A phenylalanine on a helix, lying beside the exposed edge of a beta strand, marked the binding site on the target, ribosomal-protein-alanine N-acetyltransferase. Everything said here about structures and binding comes from computational prediction, and none of it was measured.

Target sequence: MKEIKETLRVERFVKDYLNEVLEVEKECFPKKPYDAKTFLHWYSSEPEGFLIVRLGEEIAGYIIASSVEKEIISIAVKKKFRNLGIGSFLLKEALNYLFSKGAEEVVLHVRVGNKRAIEFYERNGFEIVKKIEGYYGDEDAYLMKLPKEKFFNGKD

Starting minibinder sequence: MVYYVKAEKIGENLYRVTLPDGDTVEMTKEERVLVIDREKGIILPVYLSPDGKAAIVIEEPIQ

Modelled complex:
């Protein structure tokens, strides 16, 4: 008998997940995926900021946050797991981490043409504060910010 | 909707949380758990208390 409920777990990345995280990355960012060296760099420098979300043994997504940069570096959720609130849940866990480390605001960069991601970040309280020409080389970026007070008030 | 529910220690750093509908989920203190009920169209973040004796379950519609 199939279970009706699905239980997803957010936990720290460990090296055993590397190949599956690379598969998520290739699906989500086929043009310029991070490589293994990049993921292992973040794991070694700030493991507390590198989280995955899994359903059983399947990795559904990941997030990387930097307390040094006070920044969401990357977030990805596999297509089959999108629109279930998983991205927002993962983002909130990473934001709690960054604010607990003393950030007064958290930033991120997003391609100006990525309307879905921009709307996702806006629903989670981020606001566009700047456009950076040529940031990605082939595309401009928006710099988006979320102040600590806005996150903890939860309603703005 | 926010529910305050019971949790109990069932092993070394392993806790059983009883959801509002009576189903259970097992988790560690380090884990953050998200339960998805596709049939009801809801999502249930579960937050274990620091002492492991209770949890907060937040019921939200799937978005």
């Amino acid at each position: 008998m199939k279970e009706i409920k699905e239980t997803l777990r957010v936990e720290r990345f460990v090296k055993d997940y590397l190949n599956e995280v690379l598969e998520v990355e290739k699906e989500c960012f086929p043009k310029k995926p991070y490589d293994a060296k990049t993921f292992l760099h973040w794991y070694s420098s700030e493991p507390e900021g590198f989280l995955i979300v899994r359903l059983g043994e399947e990795i559904a997504g990941y997030i990387i946050a930097s307390s040094v940069e006070k920044e969401i570096i990357s977030i990805a959720v596999k297509k089959k797991f999108r629109n279930l609130g998983i991205g927002s849940f993962l983002l909130k866990e990473a934001l709690n981490y960054l604010f607990s480390k003393g950030a007064e605001e958290v930033v991120l960069h997003v391609r100006v043409g990525n309307k879905r991601a921009i709307e996702f970040y806006e629903r989670n309280g981020f606001e566009i504060v700047k456009k950076i020409e040529g940031y990605y080389g082939d595309e401009d970026a928006y710099l988006m910010k979320l102040p600590k007070e806005k996150f903890f008030n939860g309603k703005d | 909707m926010v529910y305050y529910v019971k949790a109990e220690k069932i092993g070394e750093n392993l806790y059983r949380v009883t959801l509002p509908d009576g189903d259970t989920v097992e988790m560690t203190k380090e884990e953050r758990v998200l339960v998805i009920d596709r049939e009801k169209g809801i999502i249930l973040p579960v937050y274990l208390s620091p002492d492991g004796k209770a949890a907060i379950v937040i019921e939200e519609p799937i978005q």

That phenylalanine was the target's Phe89. The binder laid its fourth strand along the target's strand, with Arg32, Leu34 and Ile36 making backbone hydrogen bonds to target Val10, Leu8 and Glu6, respectively. Binder side chains covered a hydrophobic patch formed by target Leu8, Leu84, Ile86 and Phe89, and salt bridges ringed the edges. Each variant carried mutations in the binder and was compared with the template, meaning the best design up to that point.

The short version for P45A: better predicted binding. On the binder's fifth strand, alanine rested against target Phe89 as proline had. Around it, binder Leu34 gained contact with target Val10, and binder Tyr47 both packed against and hydrogen-bonded to target Glu93. Proline lacks a backbone NH and fits poorly in most strands, so removing it may have let the sheet settle. This variant became the template.

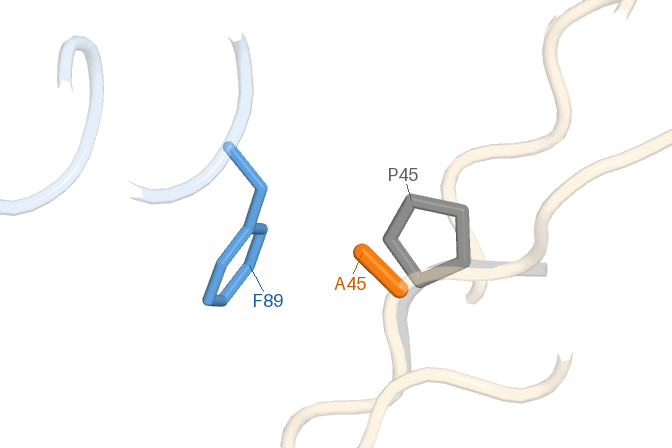
P45A beside target Phe89, with the old side chain gray, the new one orange and target residues blue, as in all the close-ups. These views use one predicted model apiece and draw its polar contacts as dashes; only those that persist from model to model count as bonds in the text.

With D21E, the binder was predicted to bind the target just as before. This loop position formed a salt bridge with target Lys5 whether it held aspartate or glutamate. The flexible lysine could presumably accommodate the extra methylene, and the template kept Asp21.

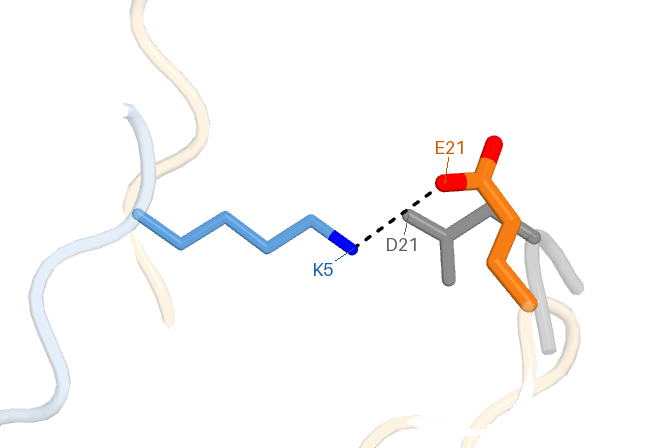
D21E with target Lys5.

For L34Y with R38S, the predicted verdict was detrimental. In the middle of the pairing strand, binder Tyr34 kept the backbone bond and reached target Val53 and Glu93, but gave up Ile86. In the following loop, Ser38 lost the arginine's links to target Ile4, Glu6 and Leu84. Binder Tyr47 also stopped packing on target Phe89 and Glu93, perhaps crowded by the new ring. Either mutation could have been responsible, and neither was kept.

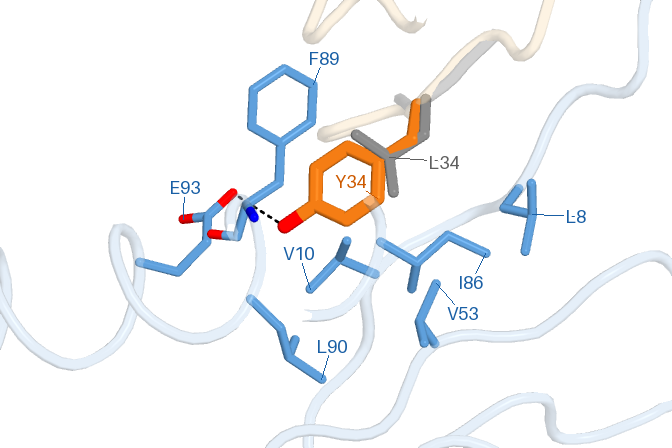
L34Y among target Leu8, Val10, Val53, Ile86, Phe89, Leu90 and Glu93.

E39I with I62K appeared to have no effect on predicted binding. Both sat in binder loops, where Glu39 had only grazed target Ile4 and Ile62 had leaned on target Leu84. Neither replacement held a lasting contact. Binder Ile36 shifted from target Leu84 and Ile86 toward Glu6, and other small gains and losses may have cancelled out. The template stayed as it was.

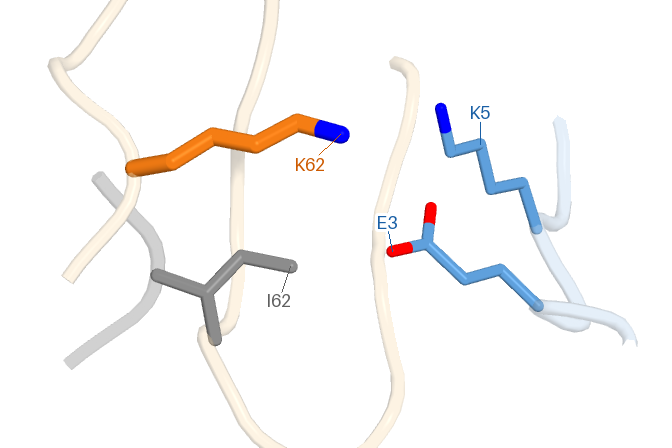
I62K near target Glu3 and Lys5, with the old binder laid onto the new pose.

The short version for E31R with R38Q: much worse predicted binding. The variant had no reliable placement on the target and was dropped. Binder Glu31, in the loop before the pairing strand, had formed a salt bridge with target Arg9, so an arginine there plausibly turned attraction into repulsion. Binder Gln38 also removed the charge that had paired with target Glu6, leaving the cause unresolved.

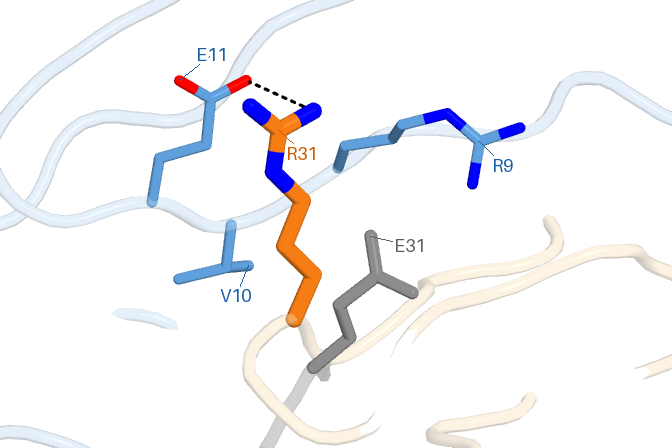
E31R with target Arg9, Val10 and Glu11.

With V25D and D37M, the binder was predicted to bind far less avidly. Again no dependable complex emerged, and the pair was discarded. Binder Val25, on the third strand, had scarcely met target Arg9, while Asp37, on the fourth, had lain against target Lys5. Aspartate is a poor strand former and might have unsettled the binder's own sheet, but the contacts did not explain so large a loss.

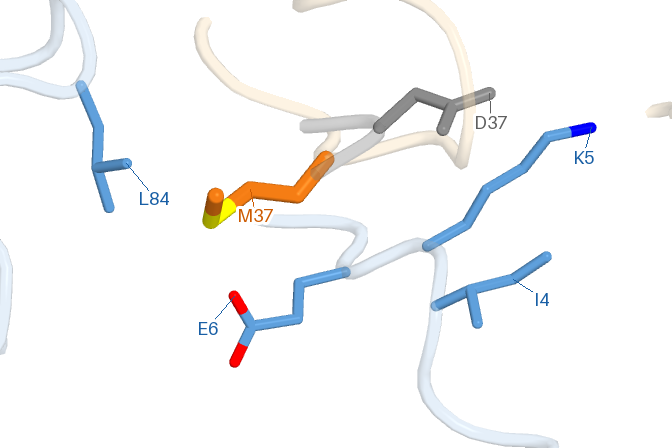
D37M near target Ile4, Lys5, Glu6 and Leu84, with the variant laid onto the earlier design's pose.

For I36M with Y47I, the computed verdict was strongly detrimental. Binder Met36 preserved the backbone bond to target Glu6 and the packing on Leu8 and Leu84, but lost Ile86. On the fifth strand, binder Ile47 retained none of the tyrosine's contacts with target Phe89 and Glu93, as might be expected of a shorter side chain without a hydroxyl. Both mutations thus loosened the cover over the target's helix, and both were left behind.

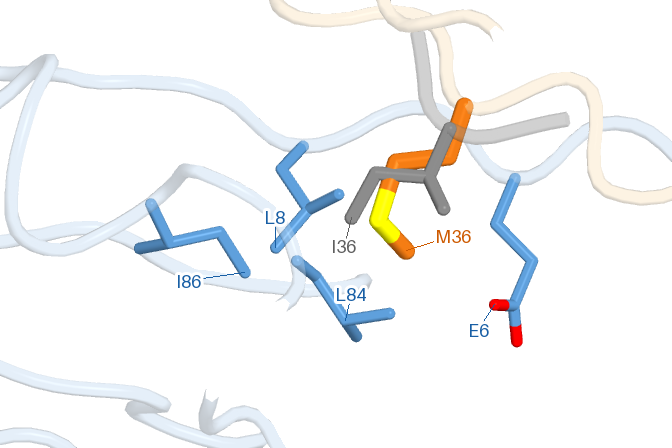
I36M with target Glu6, Leu8, Leu84 and Ile86.

E39F appeared to leave predicted binding unchanged. Like the glutamate before it, the binder's new phenylalanine merely brushed target Ile4, suggesting that this loop position offered a large ring little to bury itself against. Binder Tyr47 lost its packing on target Glu93 at no evident cost. The template kept Glu39.

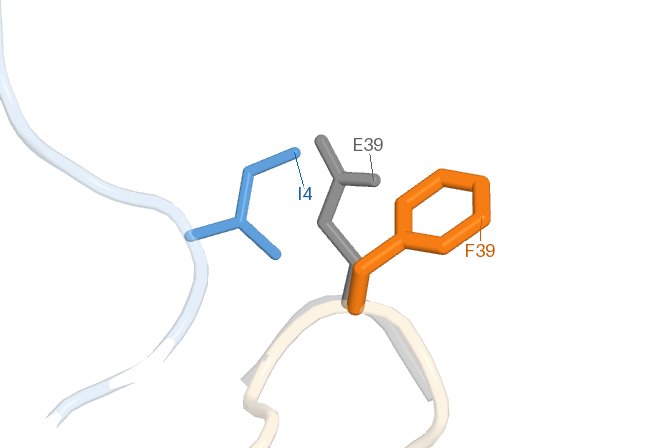
E39F beside target Ile4.

The short version for L34F with V35A: a prediction of far weaker binding. No trustworthy pose was found, and the template stood. Binder Leu34 had fitted among target Val10, Ile86 and Phe89, while Val35 had rested on target Lys5. A rigid ring may have fitted that space badly, and alanine favors strands less than valine does, so either could have disturbed the strand pairing.

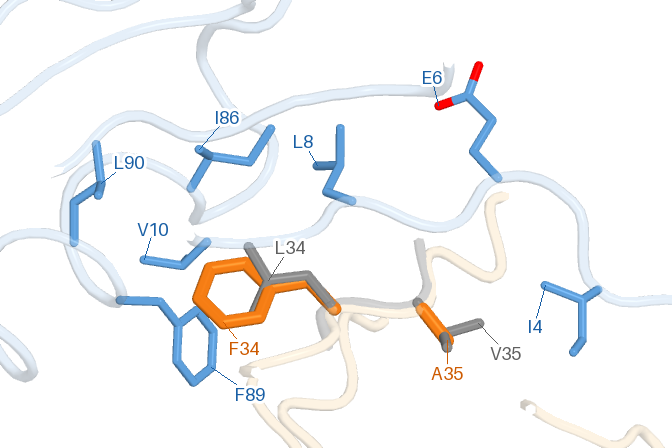
L34F and V35A with target Ile4, Glu6, Leu8, Val10, Ile86, Phe89 and Leu90.

With D23E and L34A, the binder was expected to bind less avidly. On the binder's third strand, Glu23 preserved the salt bridge to target Lys5. Binder Ala34 kept its backbone bond and touched target Leu8 and Phe89, but no longer reached Val10 or Ile86, and binder Tyr47 lost its packing on the helix. An underfilled hydrophobic patch seemed the likelier explanation, although the mutations were not tested apart. Neither was retained.

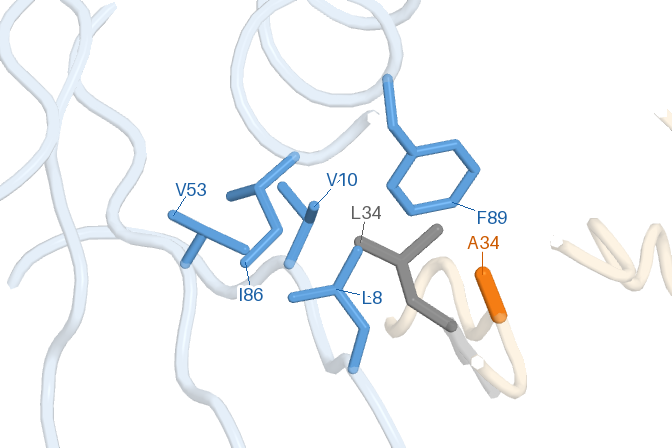
L34A with target Leu8, Val10, Val53, Ile86 and Phe89.

For V33L with I43M, the predicted verdict was beneficial. Binder Val33, on the pairing strand, had only skimmed the target, whereas the longer leucine lay against target Thr7 and Arg9. The hydrocarbon stem of an arginine can make a good partner for a nonpolar side chain. Binder Glu31 also gained packing on Arg9 and a salt bridge to target Arg54. On the fifth strand, binder Met43 covered target Gly85 as isoleucine had. Both mutations entered the template.

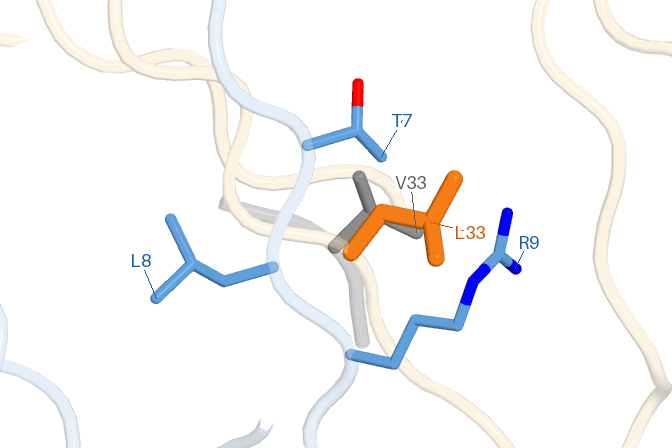
V33L with target Thr7, Leu8 and Arg9.

L33V with Q63R appeared to impair predicted binding. Back at valine, binder position 33 still touched target Arg9 but lost Thr7, and the bridge from binder Glu31 to target Arg54 disappeared. At the binder's C-terminus, Arg63 made only glancing contacts near target Asn83, much like the glutamine. This supported a role for Leu33 without proving it, and the template was unchanged.

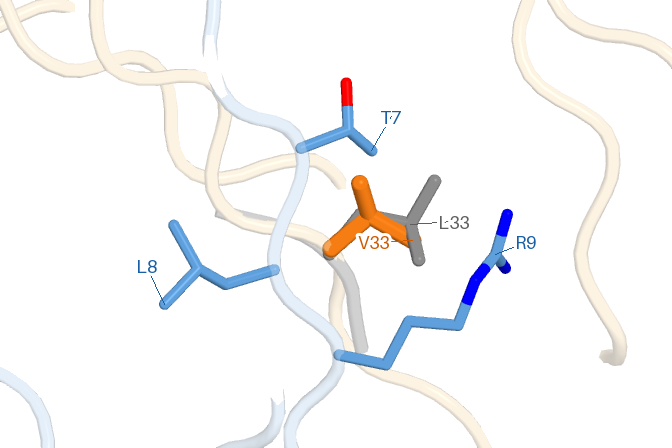
L33V with target Thr7, Leu8 and Arg9.

The short version for D23S: no predicted change. The binder's serine replaced a salt bridge to target Lys5 with a hydrogen bond. A neutral polar partner seemed sufficient here, perhaps because binder Asp21 still offered a negative charge nearby. Asp23 remained in the template.

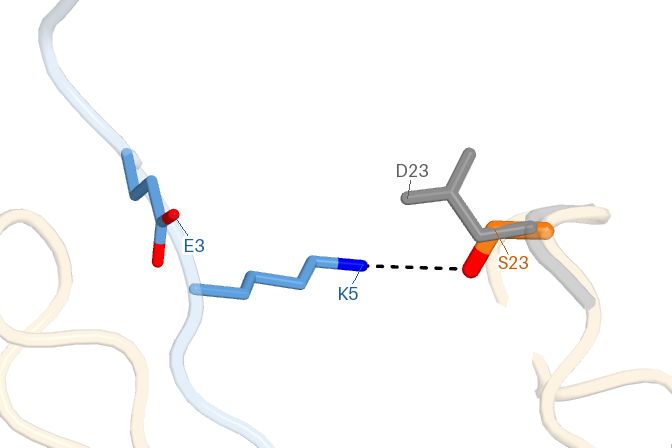
D23S with target Glu3 and Lys5.

With R32T and R38L, the binder was predicted to bind more avidly. Binder Thr32 kept the backbone bond to target Val10 while giving up the arginine's contacts with Phe89 and Glu93, and binder Tyr47 regained its packing on Glu93. Binder Leu38 traded the Glu6 salt bridge and Leu84 contact for packing and a backbone bond with target Ile4. Threonine suits strands, and the leucine may have secured the far end of the pairing, which could outweigh two salt bridges at the rim. The pair was carried forward, with the credit undivided.

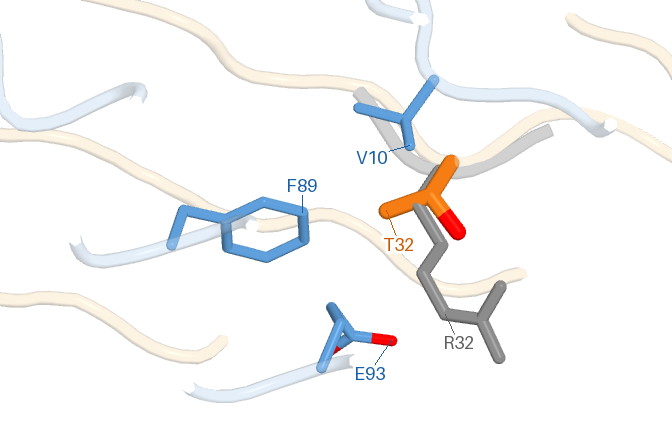
R32T with target Val10, Phe89 and Glu93.

For E31D with I62V, the computed verdict was severely detrimental. The variant found no convincing position on the target and was set aside. Each mutation shortened a binder loop side chain by one carbon: Glu31 had bridged target Arg9 and Arg54, and Ile62 had touched target Leu84. Since position 62 had earlier lost that contact without apparent harm, the aspartate was the stronger suspect.

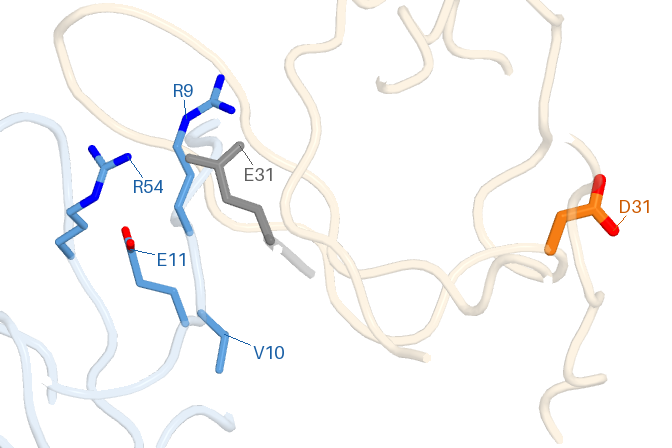
E31D near target Arg9, Val10, Glu11 and Arg54, with the variant laid onto the earlier design's pose.

E31D with A45V appeared to impair predicted binding greatly. Binder Asp31 kept a salt bridge to target Arg9 but lost both the packing on it and the bridge to Arg54, suggesting that length mattered as well as charge. Binder Val45 still touched target Phe89, yet Tyr47 lost its hold on Phe89 and Glu93, possibly displaced by the added bulk. Either change could have done the damage, and neither was adopted.

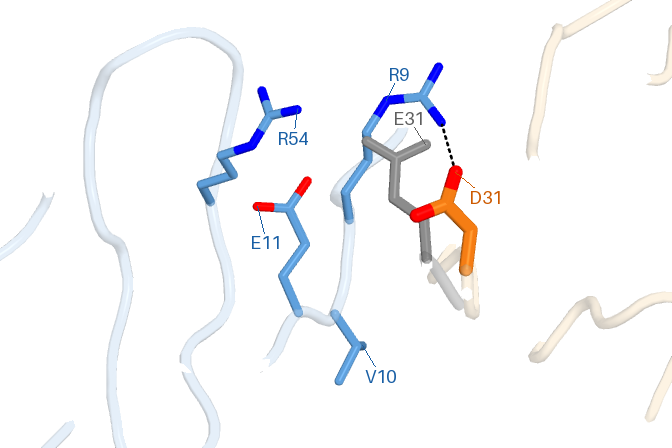
E31D with target Arg9, Val10, Glu11 and Arg54.

The short version for L38R with I62E: worse predicted binding. The binder's restored Arg38 reached target Glu6, Lys80, Phe81 and Leu84, but lost the backbone bond and packing with Ile4. Binder Glu62 slipped off target Leu84, and binder Glu60 lost its salt bridge to target Lys92. The arginine's extra contacts apparently did not make up for these losses, so the template kept Leu38 and Ile62.

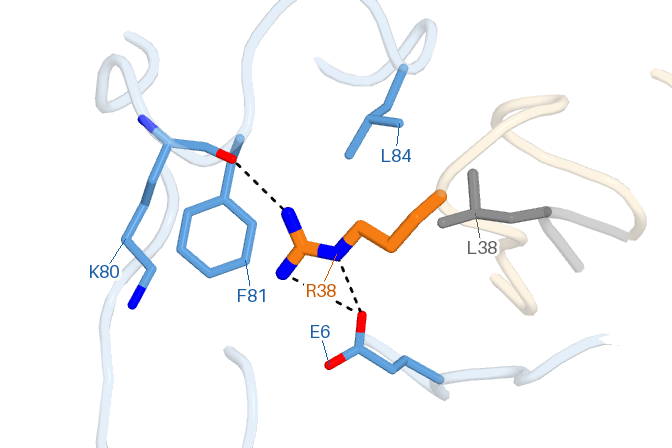
L38R with target Glu6, Lys80, Phe81 and Leu84, with the old binder laid onto the new pose.

With E31L and D37Y, the binder was expected to bind much less avidly. Binder Leu31 still lay against target Arg9 but could form no salt bridge with it or with Arg54. Binder Tyr37, where aspartate had made little contact, gained backbone bonds to target Lys5 and Glu6 and reached Leu8 and Leu84. That hinted at a rearranged strand pairing, which may have added to the cost of the lost charge. This variant was not kept.

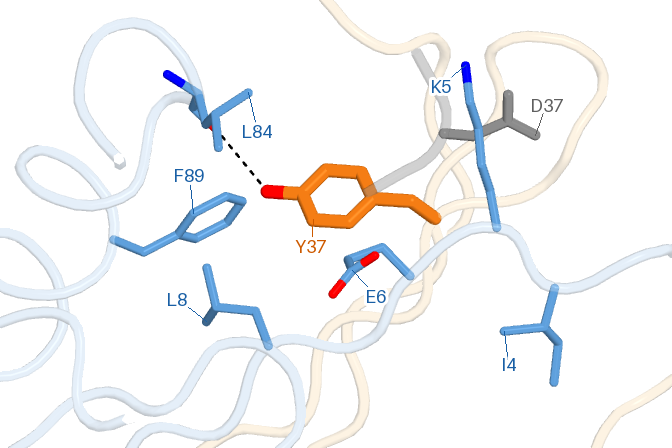
D37Y with target Ile4, Lys5, Glu6, Leu8, Leu84 and Phe89.

The best design overall combined P45A, V33L, I43M, R32T and R38L. It was predicted to bind far better than the starting design, with a confidently modelled interface.

Final sequence: MVYYVKAEKIGENLYRVTLPDGDTVEMTKEETLLVIDLEKGIMLAVYLSPDGKAAIVIEEPIQ

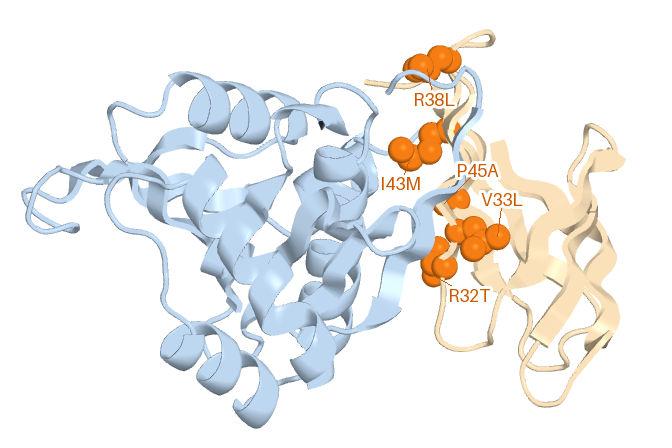
The final complex, with the target pale blue, the binder pale orange and side chains that differ from the start as orange spheres.

The predictions favored a binder that continues the target's sheet, with backbone bonds from binder positions 32, 34, 36 and 38 to target Val10, Leu8, Glu6 and Ile4. They favored aliphatic side chains along that strand: Leu34 and Ile36 over the hydrophobic patch, Leu33 against target Thr7 and Arg9, and Leu38 against Ile4, alongside a compact Thr32. Over the target's helix, the preferred combination was a small Ala45 on Phe89, Met43 on Gly85 and Ile86, and Tyr47 reaching both Phe89 and Glu93. Binder position 31 seemed to need glutamate's charge and length to span target Arg9 and Arg54, while positions 21, 23 and 39 tolerated the substitutions tried.

The predictions argued against proline at binder position 45, and against variants that replaced Glu31, put a ring or an alanine at 34, shortened Tyr47, or placed a bulky residue at 37. Apart from the proline, those warnings all came from paired mutations, so each is an inference about the individual position.